Side-chain changes in a minibinder designed against a Hymenobacter STAS/SEC14 domain

The site considered here, on a STAS/SEC14 domain-containing protein from Hymenobacter, mixes small alanines and bulky aromatic rings with polar and charged side chains. A binder has to cover the nonpolar parts closely without leaving polar groups buried and unpaired. All structures are computed, and the effect of each mutation is inferred from those predictions rather than measured.

The target sequence is: MLPFPTTVTEAYLTQYRPDLHILILRWLRPQTMPEIQASYAQLLVLSQEYGCARWLLDGRREGPLDLAVTHWLSDFFFPEAVRALAPQRVYMAALSSPARLQQFHSDATVAPAVTRALAPEQPYHTAVFLTEAEALIWLDAQPR

The starting 64-residue minibinder is: MERYMEFAVITKKEFDETLKYLKEKGIKYRIARLGYKNENGEVAIVYFLFFTDEEGKQRVLIAN

In silico complex, binder last:
Amino acid sequence: MLPFPTTVTEAYLTQYRPDLHILILRWLRPQTMPEIQASYAQLLVLSQEYGCARWLLDGRREGPLDLAVTHWLSDFFFPEAVRALAPQRVYMAALSSPARLQQFHSDATVAPAVTRALAPEQPYHTAVFLTEAEALIWLDAQPR
Amino acid sequence: MERYMEFAVITKKEFDETLKYLKEKGIKYRIARLGYKNENGEVAIVYFLFFTDEEGKQRVLIAN
Repeated sequence: MLPFPTTVTEAYLTQYRPDLHILILRWLRPQTMPEIQASYAQLLVLSQEYGCARWLLDGRREGPLDLAVTHWLSDFFFPEAVRALAPQRVYMAALSSPARLQQFHSDATVAPAVTRALAPEQPYHTAVFLTEAEALIWLDAQPR
Repeated sequence: MERYMEFAVITKKEFDETLKYLKEKGIKYRIARLGYKNENGEVAIVYFLFFTDEEGKQRVLIAN
């Protein structure tokens, strides 16, 4: 039982950019499921506090695409975020590594789930980029 | 600069005791509750408690 374990975490950081009206979430290393869940939970809390549903999600340092994480996001977190942030539209610019993009194209165990999570039919809007500059341009083009 | 979070996965009892402590001390906190499918395929709620402790460290307590 470790109610306050002394784990120094540089797992992720958050930043609100009022000048851009975006929230940034950066994962600084590969994350465990509890760390992923905590980072997204904090993102949602901050989104409500700042009235901001425009997200830069910097996953360039994450490990491989994970089926359990993908399902959790699509089945539980994203629907909750859409509900909690309505009537704001949720816009997500995802920064990915080349390795994760290659995995999406080559790994049939995750591709269907990722495709579903990113589908244009979803009540949220997602775009994937390799560079922060392109992601920020895309977000700037989305409604404020 | 950017906020870094110190993580702990704890029991729900420990979570509730910490929350009581934060309320008694007047320490500002945030709570989130999110769904998760556990290893048995059951939908469960995961609880998150975000606060800055009395030493200035940013903490996340996670309970199921």

In the starting model, binder F7, F48, F50 and I62 gather around A38 and A41 on a target helix, while binder L34, Y36, K37 and V43 cover an aromatic patch formed by target W72, F76 and F77. Binder R30 forms a salt bridge with target E49. Every mutation is in the binder, and each mutant is made from, and compared with, the running best.

The first mutant carries R3Q, and its predicted effect is negative. The arginine, in the binder's first strand, only grazes target Y12, L13, T14 and L46. Glutamine removes the charge and shortens the side chain, and the complex can no longer be modelled with confidence. Such light contacts do not explain the loss.

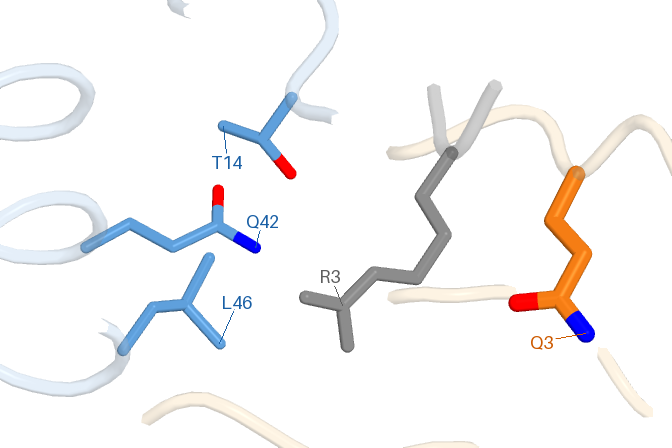
R3Q is overlaid on the earlier pose near target T14, Q42 and L46, with the old side chain in gray, the new one in orange and target residues in blue. In every panel, a dashed line is a polar contact in that particular model; the discussion ignores those that don't recur across predictions.

R3K is predicted to be very harmful. Lysine keeps the positive charge but lacks arginine's flat guanidinium group, and again no reliable pose emerges. Charge alone evidently cannot stand in for R3, and the starting design remains the running best.

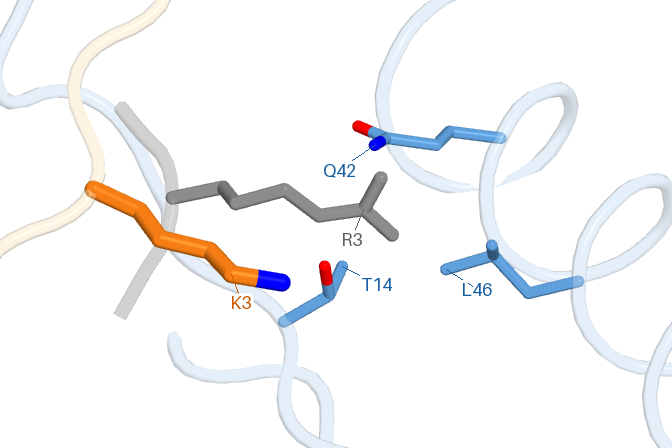
R3K is overlaid on the earlier pose, beside target T14, Q42 and L46.

For Y4F with F7A, the predicted effect is strongly negative. Binder Y4 lies against target E10, L13 and L28, and binder F7, in the second strand, spans target T9, A11, Y12, E35 and A38. The mutant has no dependable pose. Losing a whole ring at position 7 seems likelier to matter than losing a hydroxyl at position 4, but the two are not tested separately.

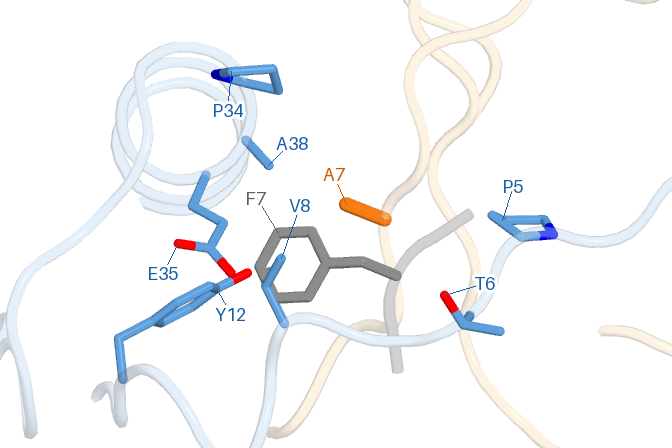
F7A is shown among target P5, T6, V8, Y12, P34, E35 and A38.

The combination of R3D, Q58L and V60Q is predicted to be helpful and becomes the running best. In the fifth strand, binder V60 only brushed target Y12 and A38, whereas the longer, polar Q60 hydrogen-bonds to Y12. Binder L58 lightly touches target T7, where glutamine had no steady partner, and D3 makes no lasting contact. The pose also shifts, taking binder E2 off target Q15 and binder Y4 off target E10 and L13. The new hydrogen bond is a plausible contributor, although no single mutation can be credited.

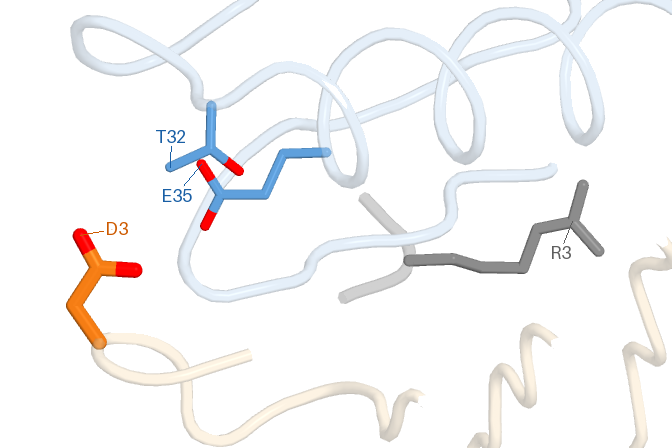
R3D is shown near target T32 and E35, with the old binder overlaid on the new pose.

V46L has a positive predicted effect and is carried forward. The valine, in the fourth strand, scarcely reaches target Q37, while leucine packs against it. The extra carbon probably closes a small gap, illustrating that a polar residue such as glutamine also offers a surface for nonpolar packing.

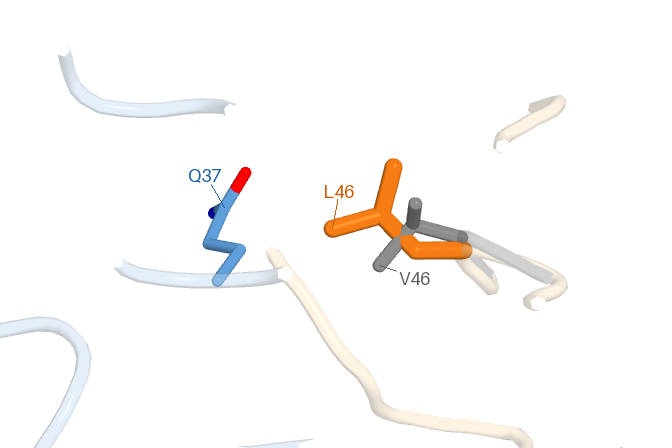
V46L is shown next to target Q37.

M5I is predicted to be helpful, and this mutant becomes the running best. Binder M5, in the loop after the first strand, rests on target T7, T9 and Q42 and shares a backbone hydrogen bond with target V8. The shorter, branched isoleucine merely skims target T7, V8 and T9, and binder D3 loses its own backbone bond to V8. Meanwhile, binder V9 and I62 gain packing on target P34. The benefit may come from that rearrangement, since the local contacts do not account for it.

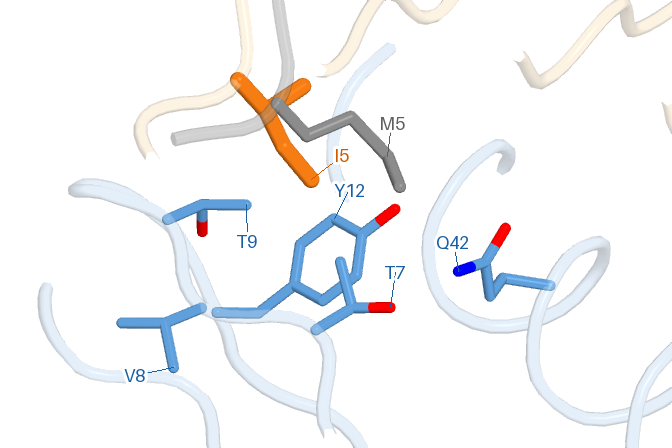
M5I is shown with target T7, V8, T9, Y12 and Q42.

Q60V together with I62L has a large negative predicted effect. Valine cannot make the hydrogen bond from binder Q60 to target Y12, and leucine moves the branch point of a side chain that fits against target P34 and A38. No trustworthy pose is found, and either change could be responsible.

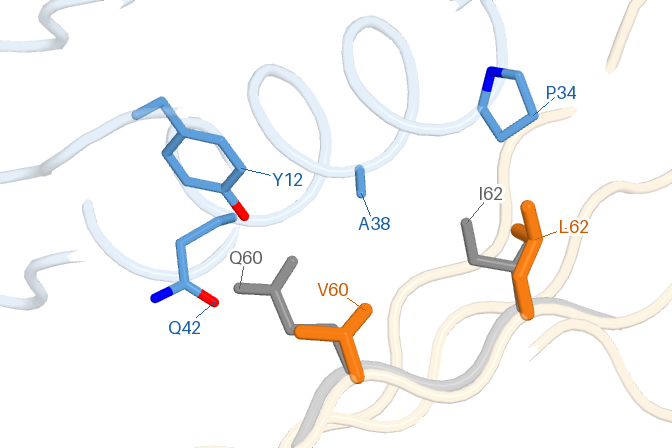
Q60V and I62L are overlaid on the earlier pose, with target Y12, P34, A38 and Q42.

R30Y with L58Y is predicted to be harmless but no improvement, so neither is kept. In the third strand, binder Y30 preserves the packing on target V45 and replaces the salt bridge to target E49 with packing and a hydrogen bond, while binder K28 takes up a salt bridge to E49. Binder Y58 packs against target T7 and Q42 and hydrogen-bonds to Q42, where leucine had no steady contact. Binder Y4 loses a contact it had regained with target E10. Added contacts need not add up to a better prediction.

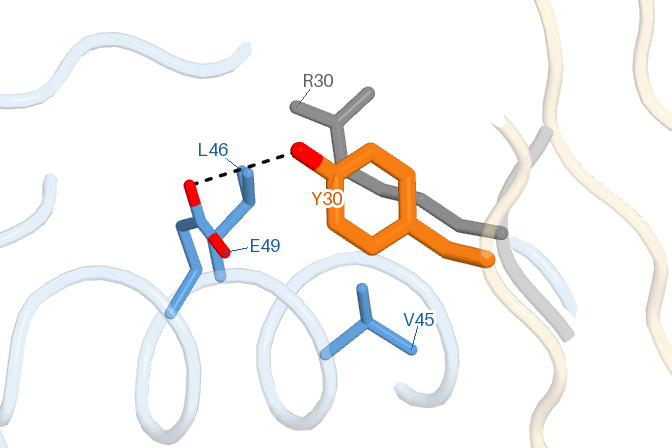
R30Y is shown beside target V45, L46 and E49.

The predicted effect of A32L with F48M is strongly negative. Binder A32, in the third strand, sits lightly by target A41 and V45, and leucine there presses on A41 and L44. In the fourth strand, methionine keeps the contacts of binder F48 with target Q37 and A41 but gives up A38. Binder L34 also loses target A41, and a new hydrogen bond from binder Q60 to the target A38 backbone does not compensate. Crowding around A41, loss of the flat ring, or both may be the cause.

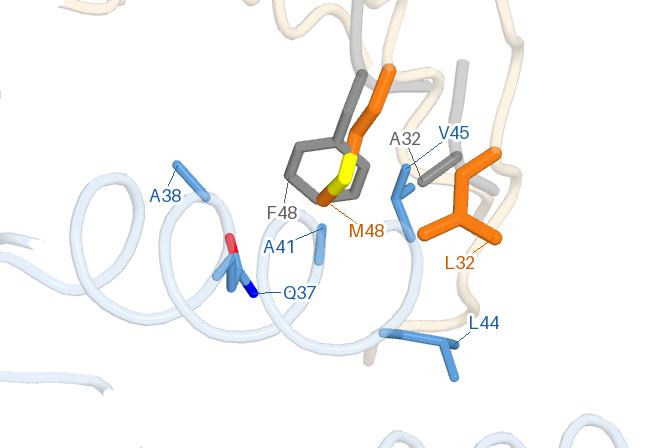
F48M and A32L are shown against target Q37, A38, A41, L44 and V45.

L46I, F48Y and Q60L together are predicted to be very harmful. They reshape the side chain that packs on target Q37, add a hydroxyl to the ring covering target Q37, A38 and A41, and remove the amide that bonds to target Y12. A hydroxyl could be costly against alanines, but with three changes and no confident model the cause stays open.

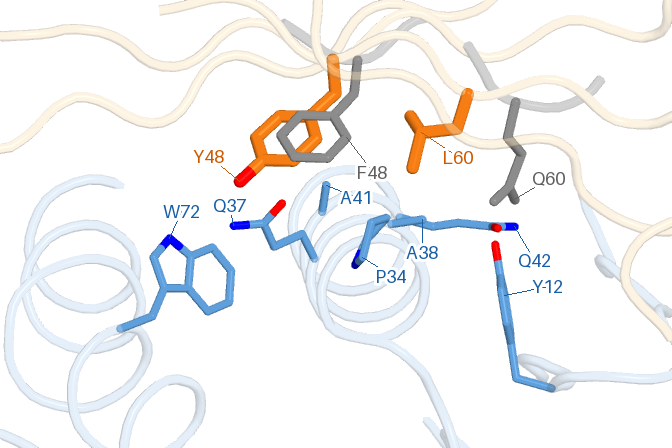
F48Y and Q60L are shown with target Y12, P34, Q37, A38, A41, Q42 and W72.

R30K has an essentially neutral predicted effect and is not retained. Like arginine, lysine lays its hydrocarbon stem on target V45 and pairs its charge with target E49. Together with the tyrosine mutant, this suggests that several long, polar-tipped side chains can serve here.

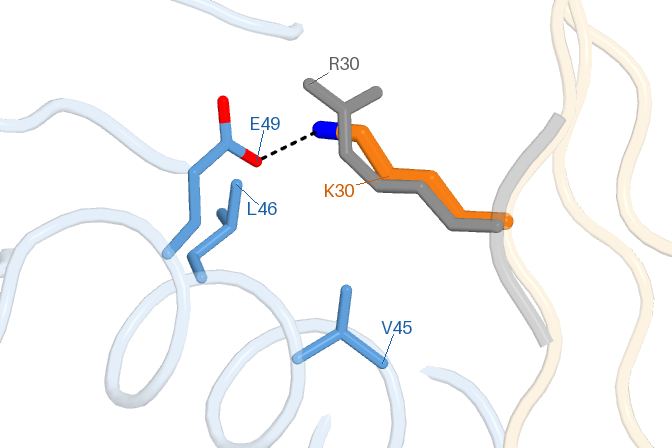
R30K is shown near target V45, L46 and E49.

For I5L, A32G and K37M, the predicted effect is negative by a wide margin. Binder L5 packs on target T7 and T9, which isoleucine only skimmed, and restores the backbone bond to target V8. Binder E2 gains packing on V8, and D3 gains backbone bonds to target T6 and V8. Binder M37 stays on target F76, as lysine did. However, G32 loses alanine's light contacts, and in a shifted pose binder R30 leaves target V45 and E49, while Y4 leaves target E10. Glycine may loosen the third strand, though this is not isolated.

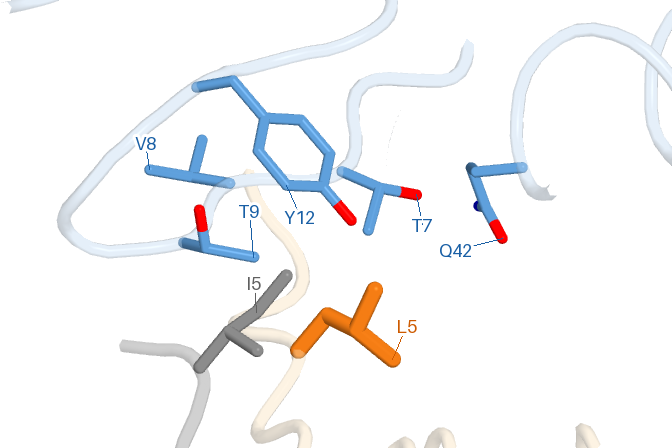
I5L is shown alongside target T7, V8, T9, Y12 and Q42.

D3E with L34F is predicted to be highly harmful. Binder D3 hardly touches target T9, but binder L34, in the third strand, nestles among target A41, W72, F77 and E80. The mutant cannot be placed reliably. A rigid ring may be too large for that space, although glutamate could also contribute, given the earlier sensitivity of position 3.

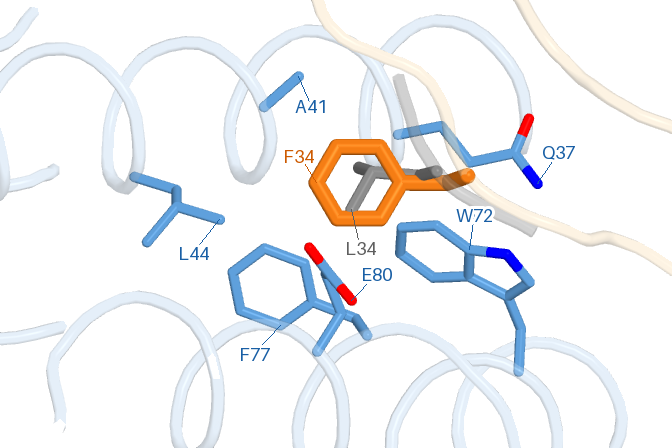
L34F is shown amid target Q37, A41, L44, W72, F77 and E80.

Y36E with I62V gives a negative predicted effect. Binder position 36, in the third strand, stays in only faint contact with target Q37, W72 and F76, whereas V62, one carbon shorter than isoleucine, no longer reaches target P34 and A38. That lost packing is the visible difference, but a new charge beside aromatic rings may also be unfavorable.

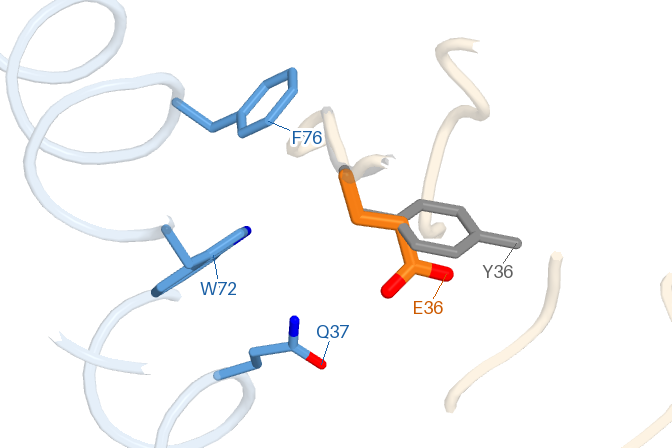
Y36E is shown near target Q37, W72 and F76.

I5M with K37Y is predicted to be helpful and becomes the running best. Binder Y37, in the third strand, keeps lysine's packing on target F76 and adds packing and a hydrogen bond with target D75, which suits a ring tipped with a hydroxyl. Restored M5 regains target T7, T9 and Q42 and the backbone bond to V8. Binder E2 now packs on target T6 and V8, and D3 forms a backbone bond to T6, while binder V9 and I62 release target P34 and Y4 releases E10. Since M5I alone was favorable earlier, tyrosine is the likelier source of the gain, though it is not tested by itself.

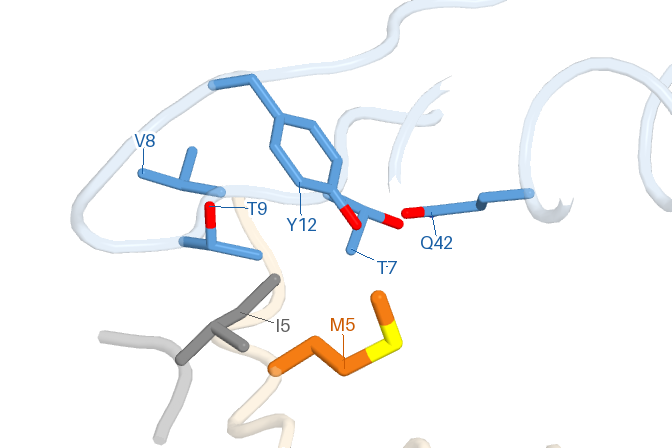
I5M is shown with target T7, V8, T9, Y12 and Q42.

G35I has a strongly negative predicted effect. Binder G35, in the third strand, hydrogen-bonds through its backbone to target W72, and with isoleucine no credible pose remains. A bulky, branched side chain probably obstructs this close approach or distorts the strand.

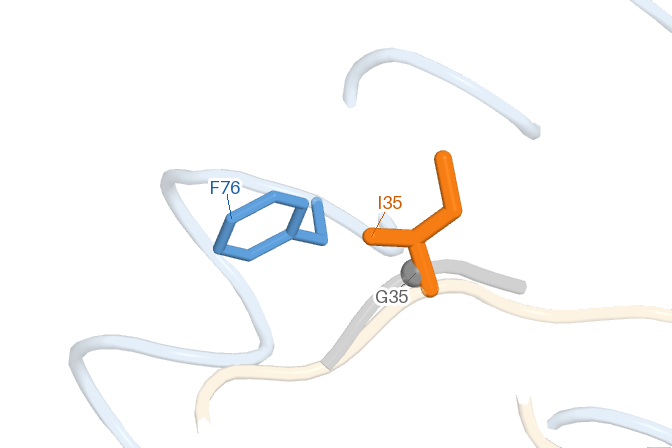
G35I is shown next to target F76.

The best design overall is the I5M and K37Y mutant, which differs from the start by R3D, K37Y, V46L, Q58L and V60Q. It is predicted to be far better than the starting design, and its interface is modelled with confidence. Its sequence is: MEDYMEFAVITKKEFDETLKYLKEKGIKYRIARLGYYNENGEVAILYFLFFTDEEGKLRQLIAN

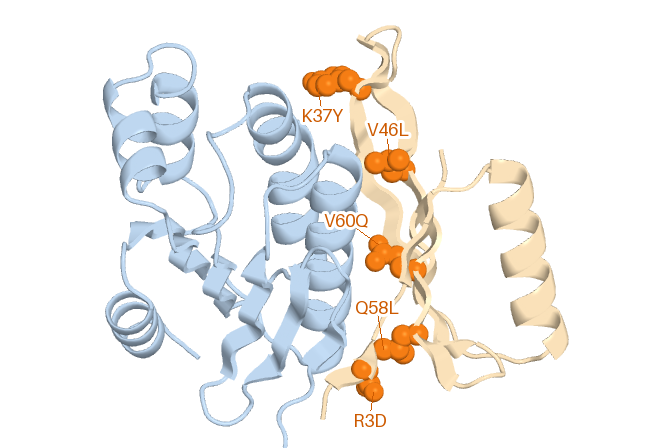
The final complex is shown with the target in pale blue, the binder in pale orange and the side chains that differ from the start as orange spheres.

The predictions favor a binder that covers the target helix around Q37, A38 and A41 with closely fitted nonpolar side chains: F7, F48, F50 and I62, with leucine rather than valine at 46. At the target's aromatic patch they favor binder L34, glycine at 35 for the backbone bond to W72, and probably tyrosine at 37 to engage both D75 and F76. Polar groups appear useful where they have a partner, as binder Q60 does in target Y12, while position 30 tolerates arginine, lysine or, in combination, tyrosine. Binder D3 and M5 pair through their backbones with target T6 and V8 in the final model, although such pairing does not guarantee a gain.

The clearest thing to avoid is bulk at binder position 35. On evidence from combined mutations, the predictions also disfavor enlarging L34, shortening or reshaping I62, replacing the ring of F7, altering F48 or A32, and making position 60 nonpolar again.